# Fitting a minibinder to a sulfur carrier protein

The starting design is a 69-residue minibinder that lays two helices against the molybdopterin synthase sulfur carrier subunit from Euryarchaeota.

Target: MKITIICYARFRDIFGEETPVDLPESASILDAVRNLASTAGSDAELLLNSEGLIQEYVMMVYQGTRILPAEAGSITLTDGETITLFPPVSGG

Starting design: SSETRLKNLLLMVKIIVKEFKEDPSPSTRKELESLLSELRSMRETEPDLDKERFNKAIKIIEEVLRENQ

The two are predicted to dock like this:
């Protein structure tokens, strides 16, 4: 199953602008984000906390609606779908 | 593609502006500020896209932020 993850701002520069992710059937949004994070070394903590869950500050859109990071593990993907990730404004 | 990126960004703006108008919160304010920053950045880095699309979205965010301090 192939999913596209679209990243903006700092996430684009670190994780890629449009990144295809190959996943098992019945994979969740959380599985997709974990797969993306696995390619980023220490920068993975920008997406995932120490428990492997999506950081609460990540803005996520799926199927034209906002989803919360806490919901990501319960949403099953189908082939060809797109997930959008957007970080908060960084202090600085 | 640049068009796809702008369409998704504008969709996020629409969603978050609606949420902020219904319930202005510090966290939703920060989200709007992030979207505003990205719109301004993309407008400069994507000269082939129609600037009016960026300007409209920017104006909407600026207005709701001003109205809901």
């Amino acid at each position: 199953m192939k999913i596209t993850i679209i990243c903006y701002a700092r996430f684009r520069d670190i994780f890629g602008e449009e990144t295809p992710v190959d996943l098992p059937e019945s994979a969740s949004i959380l599985d997709a984000v974990r797969n993306l994070a696995s390619t980023a070394g220490s920068d993975a903590e920008l997406l995932l906390n120490s428990e492997g869950l999506i950081q609460e500050y990540v803005m996520m859109v799926y199927q034209g609606t906002r989803i919360l990071p806490a919901e990501a593990g319960s949403i099953t993907l189908t082939d060809g779908e797109t997930i959008t990730l957007f970080p908060p404004v960084s202090g600085g | 593609s640049s068009e796809t990126r702008l369409k998704n960004l504008l969709l996020m703006v629409k969603i978050i502006v609606k949420e902020f108008k219904e319930d202005p919160s510090p966290s939703t304010r920060k989200e709007l500020e992030s979207l505003l920053s990205e719109l301004r950045s993309m407008r400069e880095t994507e000269p082939d896209l129609d600037k009016e699309r960026f300007n409209k979205a920017i104006k909407i965010i600026e207005e709701v932020l001003r109205e809901n301090q």

Binder L9, M12 and L35 cover a hydrophobic patch formed by target Y8, M59, V61 and F86. Around it, binder R5 pairs with target E17, binder E38 with target R12, and binder E19 and E31 with target R66.

All structures and binding outcomes here come from computation, not experiment. Each mutant is compared with the baseline, the best design so far. Residues belong to the binder unless marked as the target's.

## The rim of the hydrophobic patch

K30 grazes target V89, while E38 packs against target Y8, A9 and F86 and pairs with target R12. What does K30W+E38F do?

Result: A large predicted loss, with no reliable binding mode. The missing salt bridge or the added bulk could be responsible.

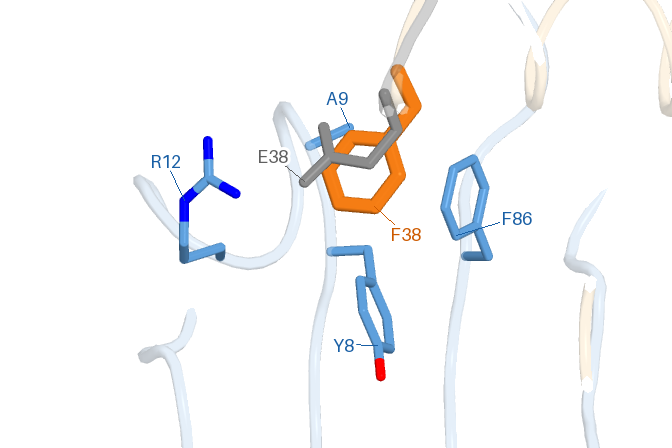
E38F overlaid on the baseline pose near target Y8 and R12, with the old side chain gray, the new one orange and target residues blue. Only one of the repeated predictions is pictured each time, with dashes for its possible hydrogen bonds; the discussion ignores those that don't recur across predictions.

N8 lightly touches target I6, Y8 and T84, and I16 rests on target R66. How does N8L+I16D fare?

Result: Predicted affinity is far lower, and the binder's placement is uncertain. Aspartate may be costly to bury, even near arginine.

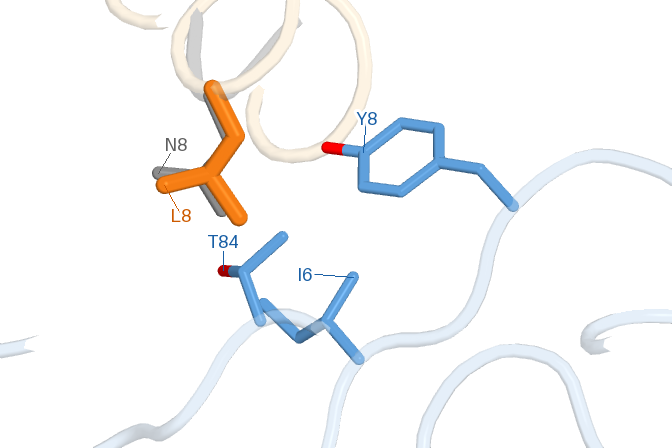
N8L overlaid near target I6, Y8 and T84.

L11 lies against target G64, and E31 contacts target M59 and R66. What follows from L11F+E31M?

Result: The pair is expected to reduce affinity sharply, and no convincing complex emerges. Crowding at position 11 or the lost charge at 31 may contribute.

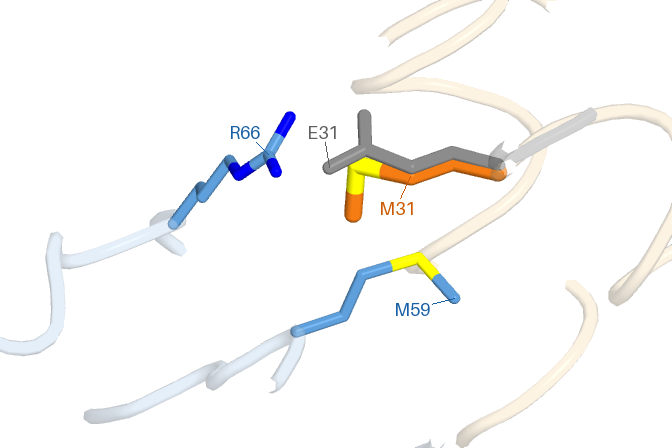
E31M overlaid near target M59 and R66.

N8 only skims the target, and S27 makes no lasting contact. What about N8R+S27L?

Result: A predicted gain, making this the baseline. R8 packs against target I6 and pairs with target E18, L27 brushes target R66, and M12 adds contacts with target T84 and F86. Arginine's reach plausibly helps, though this mutant cannot separate the edits.

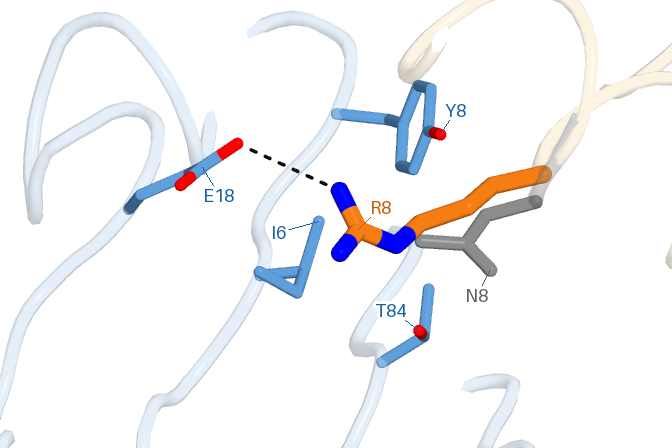
N8R with target I6, Y8, E18 and T84.

E19 forms a salt bridge with target R66, and E33 just reaches target V89. How does E19P+E33D compare?

Result: Predicted affinity falls steeply, with no dependable pose. Proline removes the charge and probably distorts the first helix.

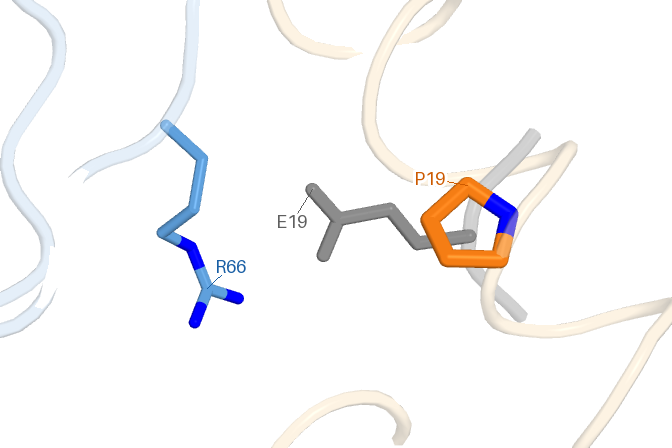
E19P overlaid near target R66.

R8 engages target I6 and E18, while I16 now sits loosely by target M59 and R66. What does R8M+I16L do?

Result: A large predicted loss, leaving the arrangement unresolved. Methionine cannot form the salt bridge, and leucine's different branching may also matter.

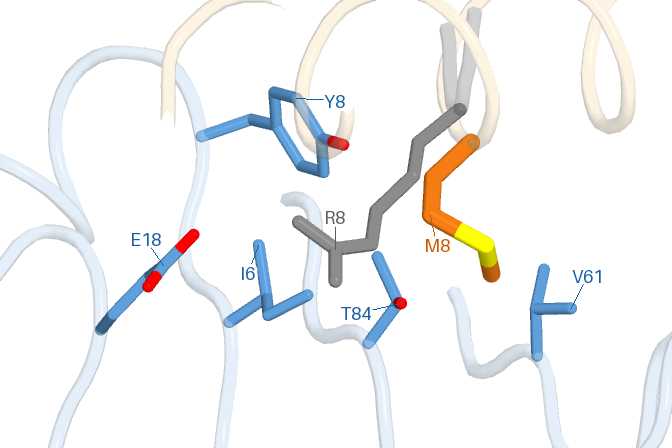
R8M with target I6, Y8 and E18.

## The center, around target M59 and F86

M12 nestles among target M59, V61, T84 and F86. S34 meets target F86, P88 and V89, hydrogen-bonding to the valine's backbone. What happens with M12F+S34V?

Result: Predicted affinity is much lower, with no trustworthy pose. A rigid ring and a branched side chain may fit these spaces poorly.

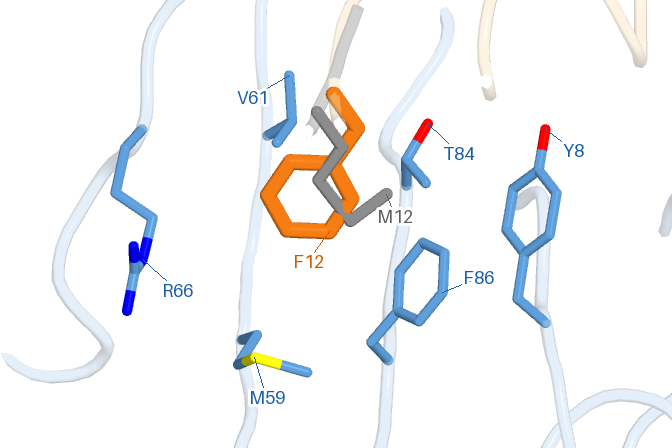
M12F with target M59, V61, T84 and F86.

L35 packs against target M59 and F86. What does L35M do?

Result: It is expected to reduce affinity. M35 keeps both partners, but M12 loses target M59 and S34 loses its hydrogen bond, suggesting that methionine disturbs its neighbors here.

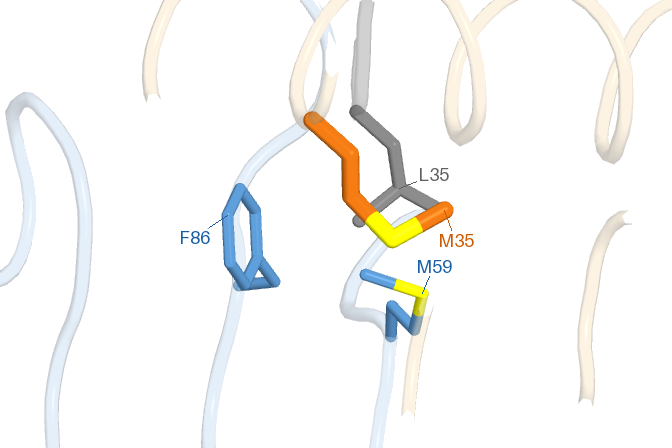
L35M with target M59 and F86.

## The flanks, around target E17, R12 and R66

R5 pairs with target E17, lies on target Y8 and hydrogen-bonds to the backbone of target C7 and E17. E19 pairs with target R66. How does R5K+E19D fare?

Result: A large predicted loss, without a clear binding mode. Both charges survive, so reach and hydrogen-bonding geometry probably matter.

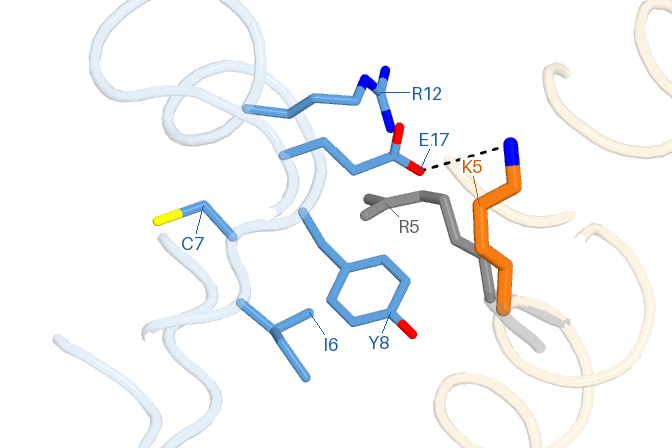
R5K with target C7, Y8 and E17.

What if the same partners of target E17 and R66 are changed by R5I+E19W?

Result: Predicted affinity is far lower, and the binder cannot be placed reliably. Removing both salt bridges is a likely cause.

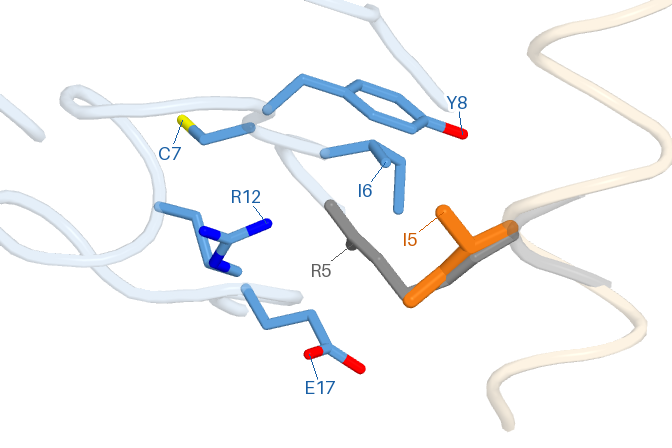
R5I overlaid near target C7, Y8 and E17.

K7 has no steady partner, while E31 touches target M59 and pairs with target R66. What follows from K7E+E31Y?

Result: A large predicted gain, and both edits enter the baseline. Y31 packs among target Y57, M59, P87 and P88, hydrogen-bonding to target R66 and the backbone of target Y57. K30 gains a backbone hydrogen bond with target V89. Tyrosine's ring and hydroxyl offer the likelier explanation, since E7 makes no steady contact, but neither edit is tested alone.

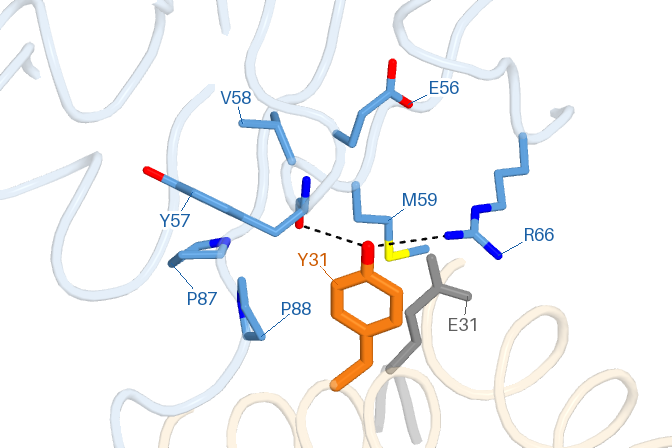
E31Y with target Y57, M59, R66, P87 and P88.

E19 still lies against target R66 in a salt bridge. What does E19Q do?

Result: Predicted affinity is lower. Q19 keeps only a hydrogen bond to that arginine, and E38 and M42 lose some packing. Glutamine is similar in size, so the charge appears valuable.

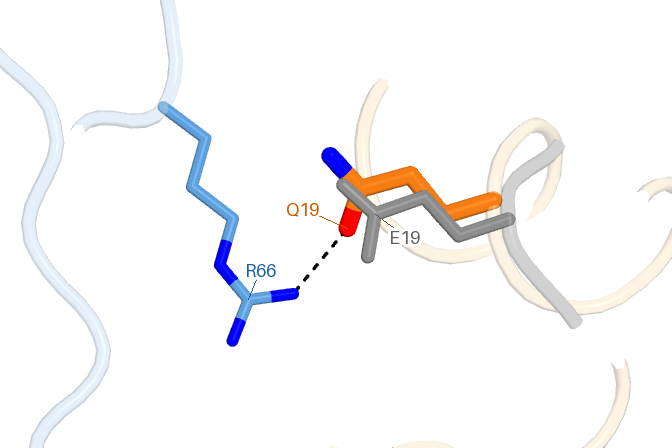
E19Q with target R66.

M12 spans the hydrophobic patch, and E38 contacts target Y8, A9, R12 and F86. How does M12Q+E38K compare?

Result: It is expected to reduce affinity greatly, and no credible complex forms. Burying a polar amide and placing lysine beside arginine could both be costly.

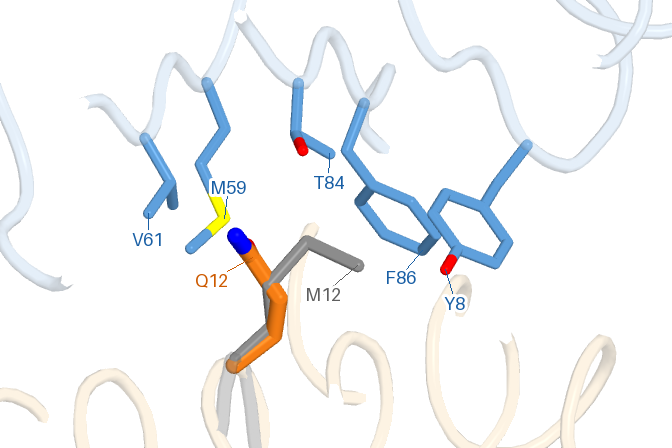
M12Q overlaid near target Y8, M59, V61 and F86.

## Target F86 and the tail beyond it

In the current baseline, L35 packs only against target F86. What does L35M do here?

Result: A predicted gain, and M35 is carried forward. It reaches both target M59 and F86, while L9 regains contact with target F86. The same edit gave a predicted loss before K7E+E31Y, so that pair may have shifted the fit enough to suit a longer side chain.

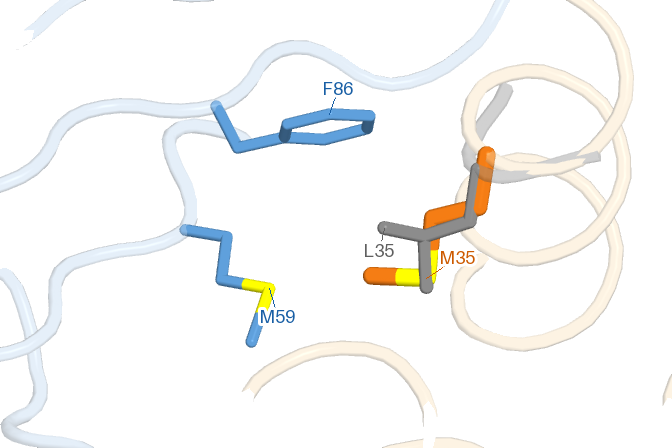
L35M beside target M59 and F86.

K30 contacts target P88, V89 and G91, and S34 lies along target F86 to V89. What happens with K30G+S34G?

Result: Predicted affinity is essentially unchanged, so the baseline stays. Packing thins, but G30 retains the backbone hydrogen bond to target V89, which may matter more than either side chain.

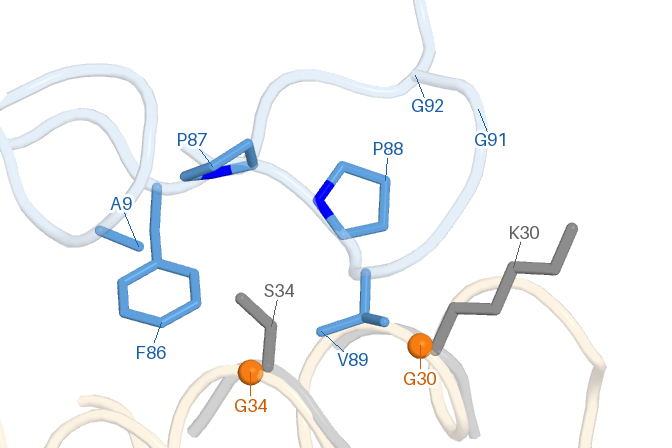
K30G+S34G with target F86, P88, V89 and G91.

## The region around target Y8 and the neighboring tail

R8 now contacts only target I6. How does the reversal R8N fare?

Result: A predicted loss. N8 hydrogen-bonds to target Y8 and T84, but contact with target I6 disappears, as does some packing by L9 and E38. The new bonds apparently do not compensate.

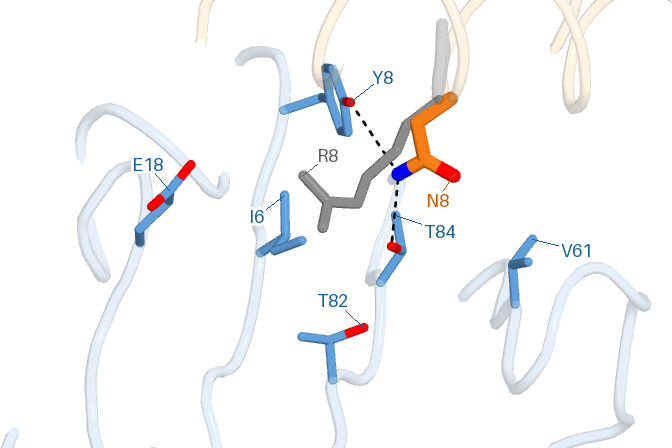
R8N with target I6, Y8 and T84.

R5 holds target C7, Y8 and E17, and S34 hydrogen-bonds to the backbone of target P87. What does R5L+S34I do?

Result: Predicted affinity is much lower. L5 touches target E17 and E18 but lacks arginine's salt bridge and side-chain hydrogen bonds. I34 packs along the tail, while K30 loses its backbone bond to target V89. Either disruption could explain the outcome.

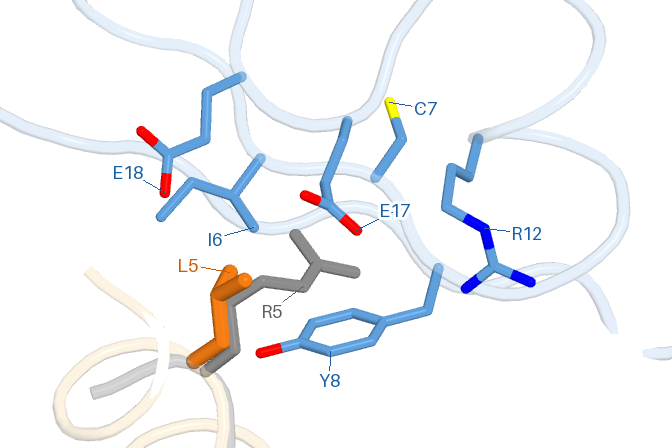
R5L with target C7, Y8, E17 and E18.

L9 rests on target Y8 and F86, and E38 contacts target Y8, A9 and R12. What about L9V+E38D?

Result: A large predicted loss. D38 keeps the salt bridge, but V9 no longer reaches target F86, and both D38 and R5 lose their packing against target Y8. The shorter side chains probably loosen the fit around that ring.

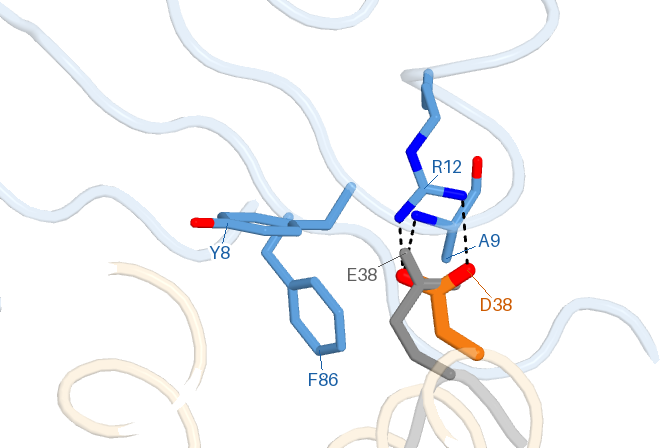
E38D with target Y8, A9, R12 and F86.

K30 bonds to the backbone of target V89 and G91, and E33 leans on target V89. How does K30T+E33I compare?

Result: The pair is expected to reduce affinity. T30 keeps its packing but loses both hydrogen bonds, and I33 makes no steady contact. Branching close to the backbone may suit this helix poorly.

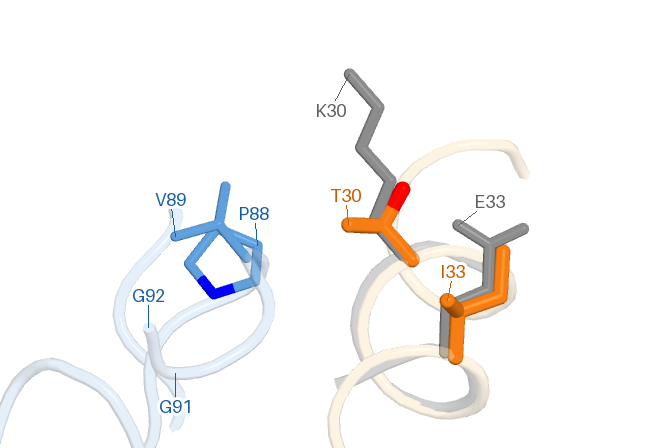
K30T+E33I with target P88, V89 and G91.

## The whole interface

The best design carries K7E+N8R+S27L+E31Y+L35M, and its predicted affinity is far higher than the starting design's.

Final design: SSETRLERLLLMVKIIVKEFKEDPSPLTRKYLESMLSELRSMRETEPDLDKERFNKAIKIIEEVLRENQ

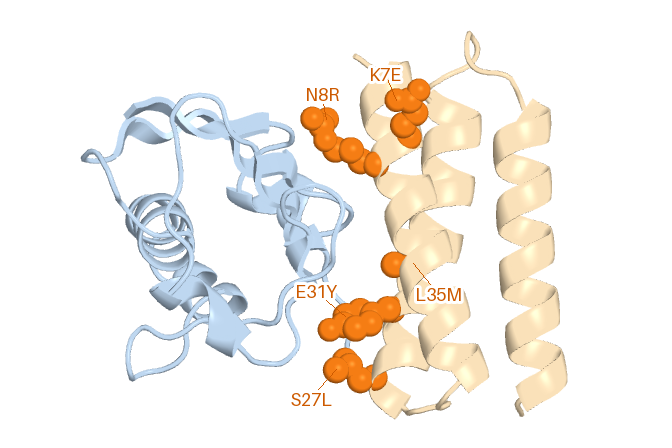
The final complex, with the target pale blue, the binder pale orange and side chains that differ from the start as orange spheres.

The predictions favor a hydrophobic center, with L9, M12 and M35 covering target Y8, M59 and F86. Beside it, tyrosine at 31 supplies packing and hydrogen bonds. Methionine at 35 is favored only in the design carrying K7E+E31Y.

Around the rim, they favor long charged side chains: R5 against target E17, R8 over target I6, E19 against target R66 and E38 against target R12. Single edits support the choices at 8 and 19, while the evidence at 5, 9, 12 and 38 comes from paired edits. Along the target's tail, backbone contact appears to count most, and positions 30 and 34 tolerate glycine.

The predictions argue against shortening, neutralizing or reversing the rim charges, putting polar or aromatic residues at 12, placing proline in the first helix, and adding bulky or branched side chains at 30 and 34.